A binder for this site had to deal with mixed chemistry. The target, an antibiotic biosynthesis monooxygenase from Bacillales, offered helices and strands on which aromatic and aliphatic side chains mingled with lysines, glutamates and amides. Covering such a surface means burying its greasy parts without leaving the polar groups stranded, cut off from both water and hydrogen-bond partners.

Target sequence: MFVKIYQYRIQPNKEEEYLEIQEKAAAIYAKHIDLKSVHIIYNANHSKWIQITWFKDEESYNRGIKLVNKEIERKKDLWQAFQSVLESRN

Starting nanobody: QVQLQESGGGLVQPGGSLRLSCAASGSISDIIAMGWYRQAPGKQRELVAAIFSFDITIYADSVKGRFTISRDNAKNTVYLQMNSLKPEDTAVYYCTAKYDFFRPDYWGQGTQVTVSS

Predicted starting complex, target first:
């Protein structure tokens, strides 16, 4: 089991846009890495979103992440979209 | 945390050249891409150029053929060679580091580039 945890703040009124981006990104990850689950949690006390991503193991992640990154690089609009929904100084 | 140190900005005449540098230090082992954004007064930040793990590069259409991004992996430094500069290129240029799709980009303090007669 290999787990990645991410934390970030999303601009007010951008939550649906953020979730659409998550779905698109997860599809790319699942093509190349043995992705078990993605859990999205909103922490209202700190105005943060917490993402918990579960992979089979670190070896599977390390093999597939380069392919994920290569596919995402070709989709610069997806990178820009995620950055555009983040608050300025995360 | 990563630290990004930009240099090479300044004042230049139209048609001139500048070379920006950005050295990364600190937590650098997981950086997958470095790049440059710019922001002119009253405008939104825009991507200028980025260089990724396999030397894959992307450029804004407005700078293609004039700007070149390159990397020195031994120094963890990226360069932006800016040729044929135009007044429209005037902006603060920010170095960025990308670790992962889901991590917010890290941003330098910015360096001013001014193209004026």
């Amino acid at each position: 089991m290999f787990v990645k945890i991410y934390q970030y703040r999303i601009q007010p009124n951008k939550e649906e846009e953020y979730l659409e981006i998550q779905e698109k990104a997860a599809a790319i990850y699942a093509k190349h890495i043995d992705l078990k689950s993605v859990h999205i949690i909103y922490n209202a006390n700190h105005s943060k979103w917490i993402q918990i991503t579960w992979f089979k193991d670190e070896e599977s992640y390390n093999r597939g992440i380069k392919l994920v990154n290569k596919e995402i690089e070709r989709k610069k609009d997806l990178w820009q979209a995620f950055q555009s929904v983040l608050e300025s100084r995360n | 945390q990563v630290q990004l140190q930009e240099s090479g900005g300044g004042l230049v005449q139209p048609g001139g050249s500048l070379r920006l540098s950005c050295a990364a230090s600190g937590s650098i082992s997981d950086i997958i891409a470095m790049g440059w954004y710019r922001q002119a007064p009253g405008k939104q930040r825009e991507l200028v150029a980025a260089i990724f793990s396999f030397d894959i590069t992307i450029y804004a259409d407005s700078v293609k053929g004039r700007f070149t991004i390159s990397r020195d992996n031994a120094k963890n430094t990226v360069y932006l060679q800016m040729n044929s500069l135009k007044p429209e290129d005037t902006a603060v240029y920010y170095c960025t580091a990308k670790y992962d799709f889901f991590r917010p980009d890290y941003w330098g303090q910015g360096t001013q580039v001014t193209v004026s007669s």

All structures and binding effects described here came from computation, not measurement. Numbering runs sequentially along each chain, with no antibody scheme applied. Each round modified the incumbent, meaning the best design up to that point.

## Round 1: Tyr59→Val/Arg103→Lys

Benchmarked against the starting nanobody, Tyr59→Val/Arg103→Lys ranked lower for predicted binding and was dropped. It replaced a CDR2 aromatic with a small branched side chain and swapped one positive group for another in CDR3. Neither design could be placed reliably on the target, so no contacts were available to explain the difference.

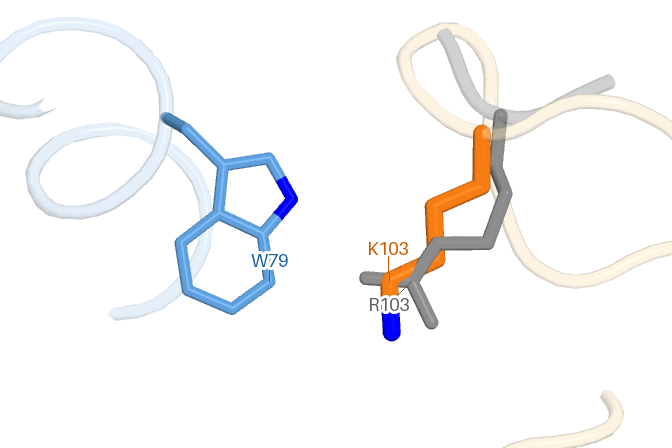
Arg103→Lys with target Trp79, the old binder overlaid on the new pose; in the close-ups, old side chains are gray, new ones orange and target residues blue. Each close-up shows one of several predicted models, with close polar atoms joined by dashes; the text goes by what most predictions agree on, which may be fewer bonds.

## Round 2: Asp55→Gly/Asp100→Glu

With Asp55→Gly/Asp100→Glu, the nanobody was predicted to bind more strongly, and it became the incumbent. A well-defined pose emerged. In CDR2, the Gly55 backbone hydrogen-bonded to the target's helical Glu73. In CDR3, Glu100 formed a salt bridge with target Lys4 and both packed against and hydrogen-bonded to Tyr6, on a strand.

Removing Asp55 may have relieved repulsion from Glu73, while glutamate's extra methylene may have brought the strand within reach. The edits came together, so neither could claim the gain alone.

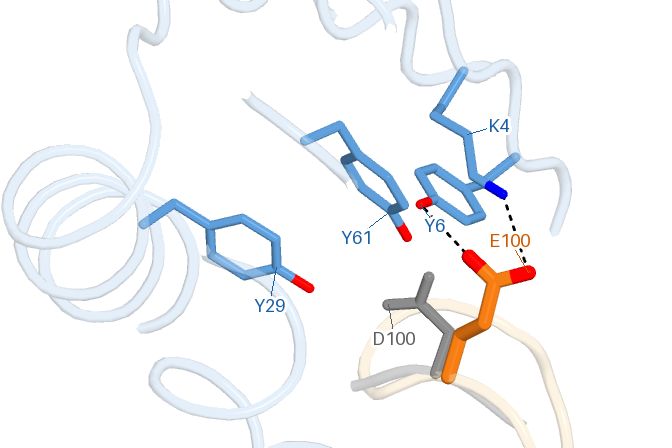
Asp100→Glu with target Lys4, Tyr6, Tyr29 and Tyr61.

## Round 3: Phe101→Asn

For Phe101→Asn, predicted binding fell sharply. This CDR3 ring had nestled among the target's Ile21, Ala25, Ile72, Leu78, Trp79 and Phe82, a hydrophobic pocket formed by helices. With asparagine, the model no longer settled on a pose. A small amide probably left the pocket underfilled and paid to shed water with little in return.

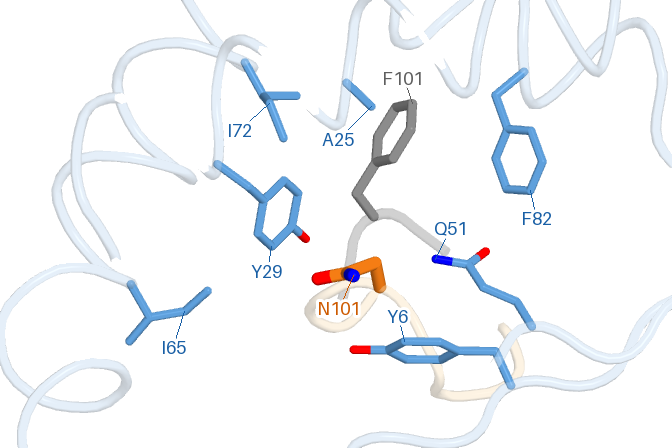
Phe101→Asn overlaid on the earlier pose, with target residues including Ala25, Tyr29, Ile72 and Phe82.

## Round 4: Phe54→Ile/Phe101→Asp

Against the incumbent, Phe54→Ile/Phe101→Asp ranked far lower for predicted binding, and its placement was uncertain. Phe54 in CDR2 had lain against target Asn69, Lys70 and Glu73, with a backbone hydrogen bond to Glu73. Aspartate at 101 would put a charge in the pocket where asparagine had already fared badly. That could explain the loss, leaving isoleucine's effect unknown.

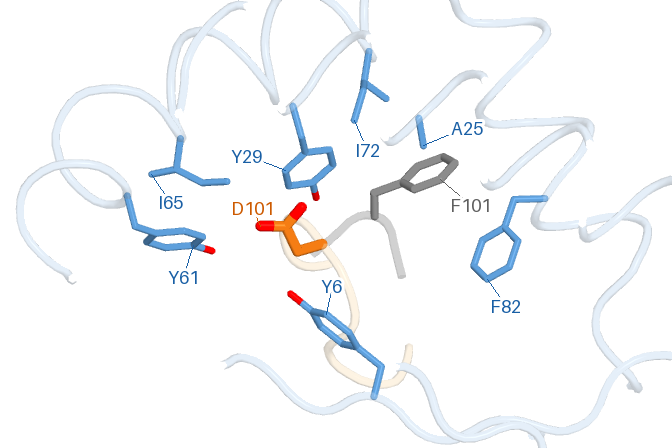
Phe101→Asp overlaid on the earlier pose, with target residues including Ala25, Tyr29, Ile72 and Phe82.

## Round 5: Arg103→Lys

On its own, Arg103→Lys gave a design expected to bind much more weakly than the incumbent. No dependable pose remained, although this CDR3 arginine had only grazed target Tyr6 and lysine preserved its charge. The contacts did not explain so large a drop.

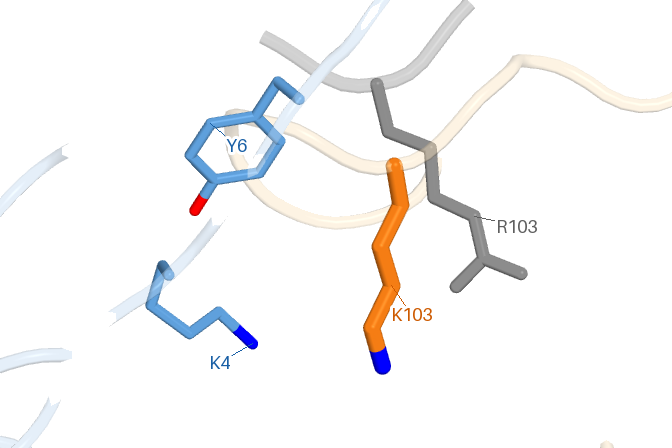
Arg103→Lys overlaid on the earlier pose, with target Lys4 and Tyr6.

## Round 6: Phe54→Lys/Thr57→Trp

The computed change for Phe54→Lys/Thr57→Trp, both in CDR2, was a large decrease in binding. The pose became unreliable. Lysine replaced a ring that had packed against target Lys70, possibly bringing like charges together. Thr57 had only brushed target Lys76, and tryptophan may have been too bulky there. Either edit could have been responsible.

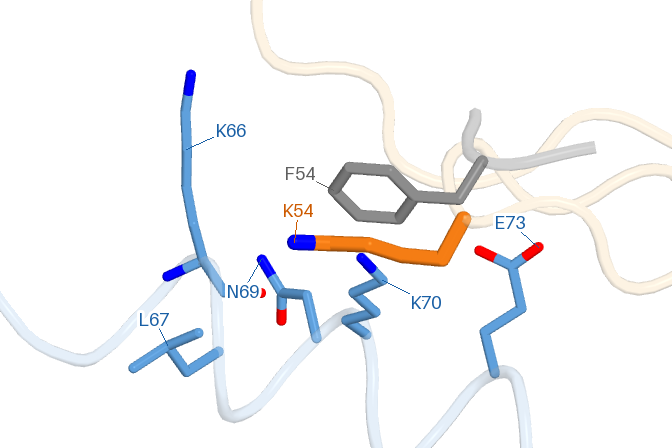
Phe54→Lys overlaid on the earlier pose, with target Lys66, Leu67, Asn69, Lys70 and Glu73.

## Round 7: Lys98→Glu

Compared with the incumbent, Lys98→Glu ranked far lower for modelled binding. Lys98 in CDR3 had rested on target Trp79, whereas the variant found no convincing pose. Lysine's long chain and positive tip can both suit an electron-rich indole, so a shorter, negative side chain was plausibly a poor partner.

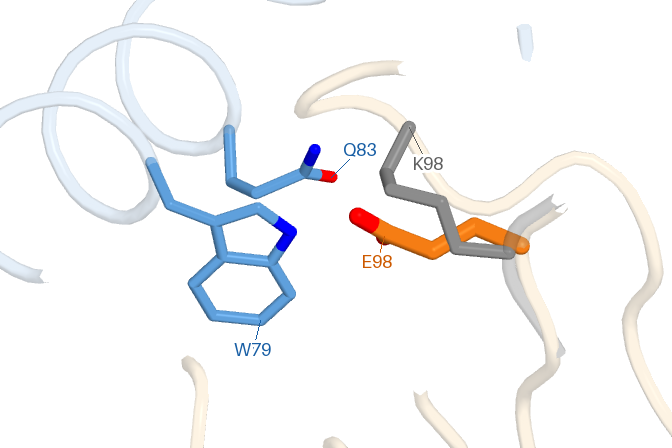
Lys98→Glu overlaid on the earlier pose, with target Trp79 and Gln83.

## Round 8: Phe102→Ala

The Phe102→Ala variant was predicted to bind far more weakly. This second CDR3 phenylalanine had spanned the target's strand residues Tyr6 and Gln51 and its helical Gln22, Ala25, Tyr29 and Phe82. Alanine left the pose unresolved. Since it introduced neither charge nor bulk, lost ring packing was the simplest interpretation.

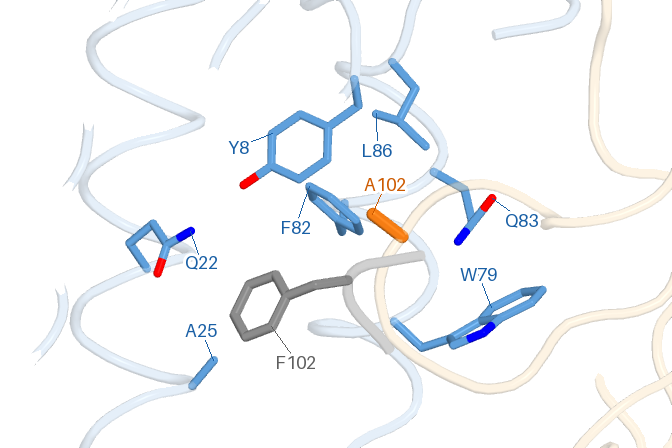
Phe102→Ala overlaid on the earlier pose, with target residues including Tyr8, Gln22, Ala25 and Phe82.

## Round 9: Pro104→Asp

Pro104→Asp brought a steep decline in predicted binding. The CDR3 proline had packed against target Tyr8 and the terminal Asn90, and the variant could not be positioned with confidence. Aspartate removed a nonpolar ring and freed the backbone, which may have loosened the loop carrying both phenylalanines.

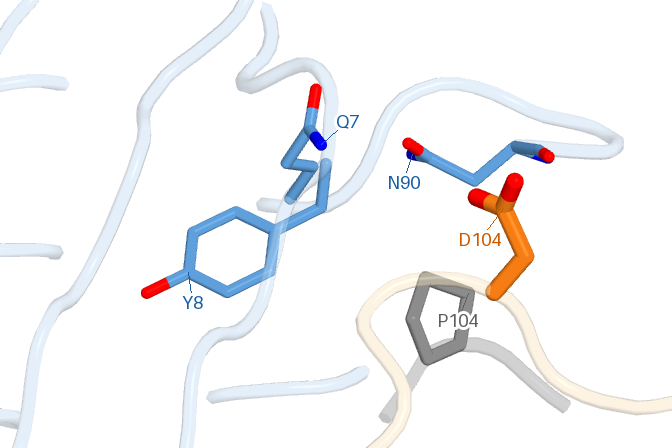
Pro104→Asp overlaid on the earlier pose, with target Gln7, Tyr8 and Asn90.

## Round 10: Gly55→Pro

Set beside the incumbent, Gly55→Pro ranked much lower for predicted binding and had no trustworthy pose. Gly55 had hydrogen-bonded to target Glu73 through its backbone. Proline has no amide hydrogen to donate and cannot adopt many of glycine's conformations, so it may have disrupted both the bond and the shape of CDR2.

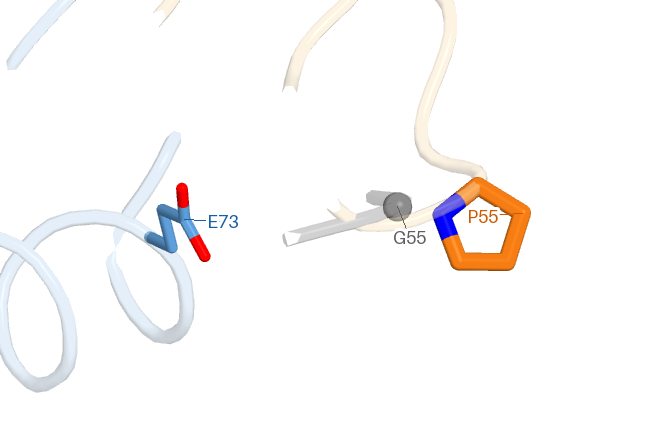
Gly55→Pro with target Glu73.

## Round 11: Gly55→Arg/Phe102→Asn

With Gly55→Arg/Phe102→Asn, binding was expected to be far weaker, and no clear pose was found. Arginine might in principle pair with target Glu73, but it could also distort the backbone that had been contacting it. Any such effect was obscured by the loss of the Phe102 ring, which had been costly by itself in round 8.

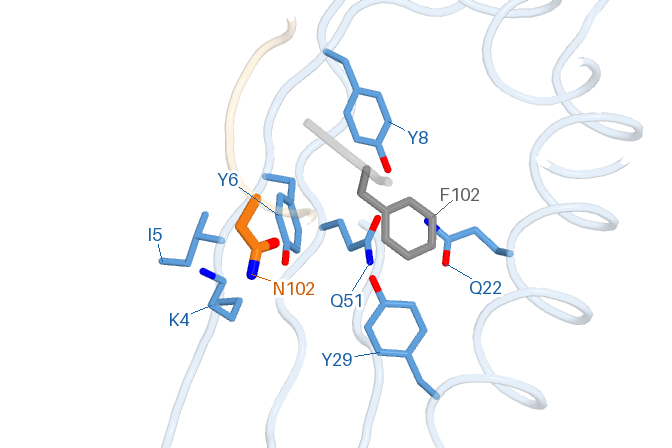
Phe102→Asn overlaid on the earlier pose, with target residues including Tyr6, Tyr8, Gln22, Tyr29 and Gln51.

## Round 12: Phe54→Tyr/Arg103→Phe

Predicted binding dropped heavily for Phe54→Tyr/Arg103→Phe. The binding geometry was again uncertain. Tyrosine added only a hydroxyl to the ring beside target Asn69, Lys70 and Glu73, while phenylalanine removed the charge near target Tyr6. Round 5 made position 103 a reasonable suspect, but the two effects could not be separated.

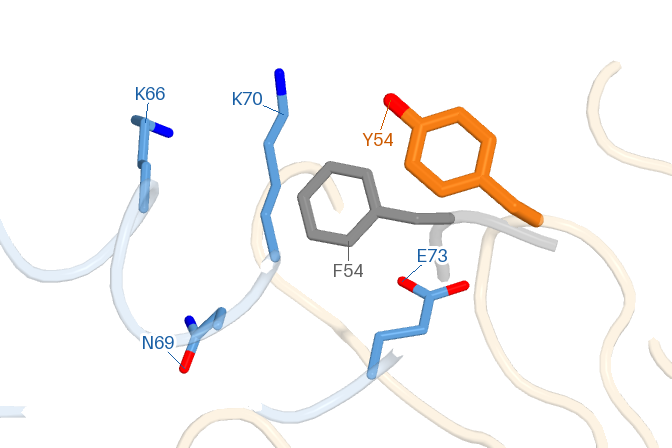
Phe54→Tyr with target Lys66, Asn69, Lys70 and Glu73.

## Round 13: Ile32→Leu

Benchmarked against the incumbent, Ile32→Leu ranked far higher for predicted binding and took its place. In CDR1, isoleucine had packed only on target Asn69, whereas leucine also reached Ile72. The binder's nearby Asp30 gained packing and a salt bridge with target Lys66, plus a backbone hydrogen bond to Asn69.

Moving the side-chain branch one carbon outward apparently let CDR1 sit better against this helix. The gain came despite the loss of three binder-to-target pairings: the Glu100 salt bridge to Lys4, Phe102 packing on Phe82, and Pro104 packing on Asn90.

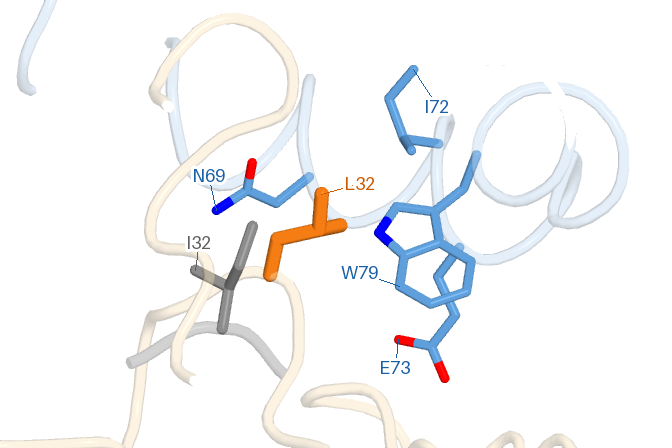
Ile32→Leu with target Asn69, Ile72, Glu73 and Trp79.

## Round 14: Phe52→Ser/Phe102→Asp

The Phe52→Ser/Phe102→Asp variant was predicted to bind much more weakly than the new incumbent, and it lacked a settled pose. Phe52 in CDR2 had covered target Glu73 and Trp79. Phe102 had packed on target Tyr6, Gln22, Ala25, Ala26, Tyr29 and Gln51, with backbone hydrogen bonds to Tyr8 and Tyr29. Small polar replacements probably forfeited much of that packing, though the cost of Ser52 was not isolated.

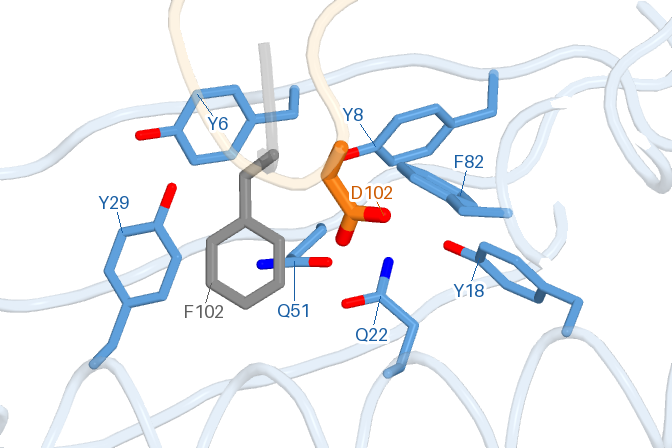
Phe102→Asp overlaid on the earlier pose, with target residues including Tyr6, Tyr8, Gln22, Tyr29 and Gln51.

## Round 15: Ile56→Thr

For Ile56→Thr, computed binding increased, and the edit was carried forward. Ile56 in CDR2 had packed on target Glu73 and hydrogen-bonded to it through the backbone. Threonine kept both interactions and added a side-chain hydrogen bond, probably because it retained a branched shape while offering the carboxylate a hydroxyl. Elsewhere, binder Gln39 lost its hydrogen bond to target Asn90, and Glu100 stopped packing on target Tyr61.

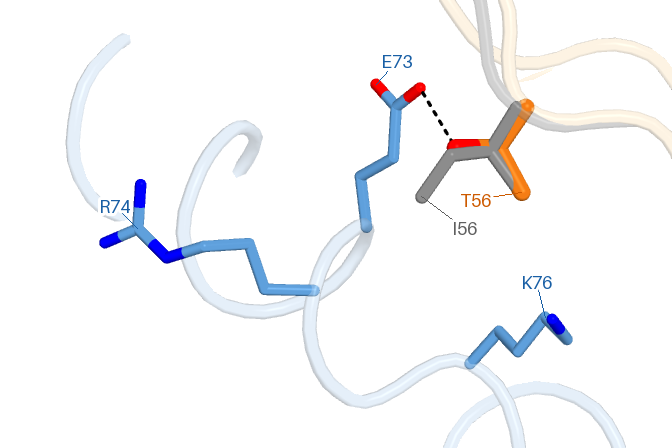
Ile56→Thr with target Glu73, Arg74 and Lys76.

## Round 16: Leu32→Ile/Ser53→Thr

Relative to the incumbent, Leu32→Ile/Ser53→Thr ranked lower for predicted binding. Leu32 had by now been touching target Asn69, Ile72 and Trp79, but isoleucine retained only Asn69. In CDR2, Ser53 had skimmed target Glu73, and threonine made no consistent contact.

Binder Asp30 lost its hold on Lys66 and Asn69, while the Glu100 salt bridge to Lys4 and Phe102 packing on Phe82 returned. This largely reversed round 13 and pointed to position 32, although Thr53 may have contributed.

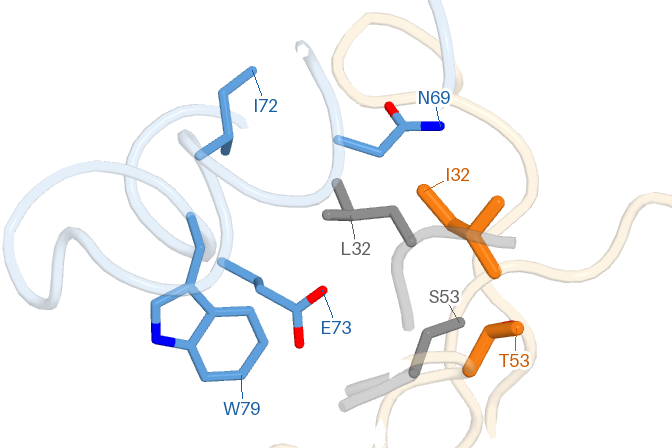
Leu32→Ile/Ser53→Thr with target Asn69, Ile72, Glu73 and Trp79.

## Round 17: Leu32→Val

With Leu32→Val, the nanobody was expected to bind far more weakly. Valine, like isoleucine, touched only target Asn69. Again the Asp30 contacts vanished, and the Lys4 salt bridge and Phe82 packing reappeared without compensating. Both residues branch at the beta carbon, which suggested that this position needed leucine's shape and reach as well as hydrophobicity.

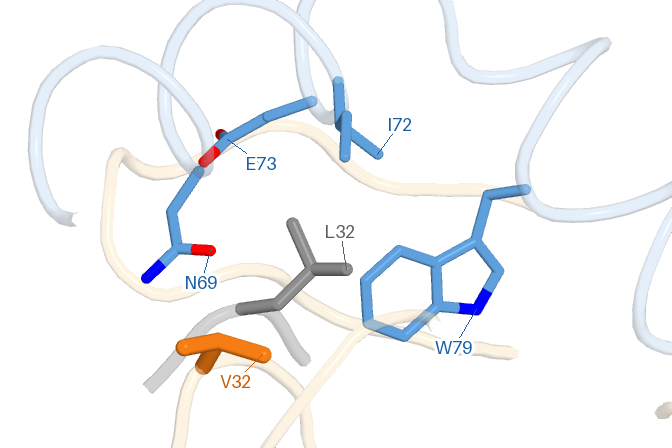
Leu32→Val with target Asn69, Ile72, Glu73 and Trp79.

## Round 18: Phe102→Glu

The predicted effect of Phe102→Glu was a large decrease in binding, with no credible pose. Glutamate offered more length than the earlier replacements, but put a carboxylate where a ring had lain against target Tyr6, Ala25, Tyr29 and their neighbours. Together with alanine, asparagine and aspartate, it suggested a need for broad nonpolar surface here.

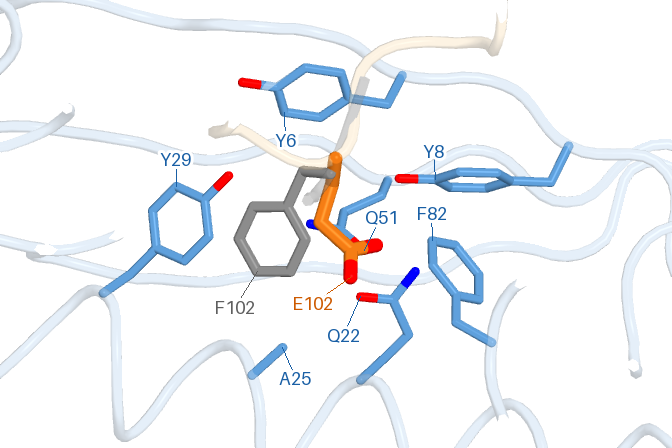
Phe102→Glu overlaid on the earlier pose, with target residues including Tyr6, Gln22, Ala25, Tyr29 and Gln51.

## The resulting design

The overall best was the round 15 design, carrying Ile32→Leu/Asp55→Gly/Ile56→Thr/Asp100→Glu. It ranked far above the start for predicted binding and had a confidently modelled interface.

Final sequence: QVQLQESGGGLVQPGGSLRLSCAASGSISDILAMGWYRQAPGKQRELVAAIFSFGTTIYADSVKGRFTISRDNAKNTVYLQMNSLKPEDTAVYYCTAKYEFFRPDYWGQGTQVTVSS

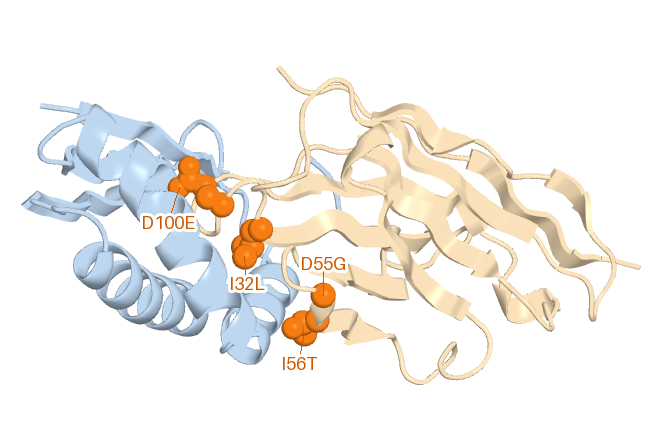
The final complex, with the target pale blue, the binder pale orange and side chains that differ from the start as orange spheres.

## What the predictions favored for this target

The predictions favored two large nonpolar anchors in CDR3: Phe101 in the target pocket around Ile21, Ile72, Leu78, Trp79 and Phe82, and Phe102 against target Tyr6, Ala25 and Tyr29. Beside them, Glu100 hydrogen-bonded to target Tyr6, Tyr29 and Tyr61. Its Lys4 salt bridge appeared dispensable.

Target Trp79 was a hub for packing, contacted by binder Leu32, Ala33, Leu47, Ala50, Phe52, Ile58, Lys98 and Phe101. Leucine was the preferred shape at 32, and with it came the Asp30 salt bridge to target Lys66. Target Glu73 was best served by hydrogen-bond donors, namely the CDR2 backbone at 54 to 56, including Gly55, and the Thr56 hydroxyl. Phe52 and Phe54 packed there too, but were never changed alone.

The predictions argued against small or polar residues at 101 and 102, beta branching at 32, proline at 55, and acids at 98 or 104. They also favored keeping Arg103, for reasons its modest contact with target Tyr6 never revealed.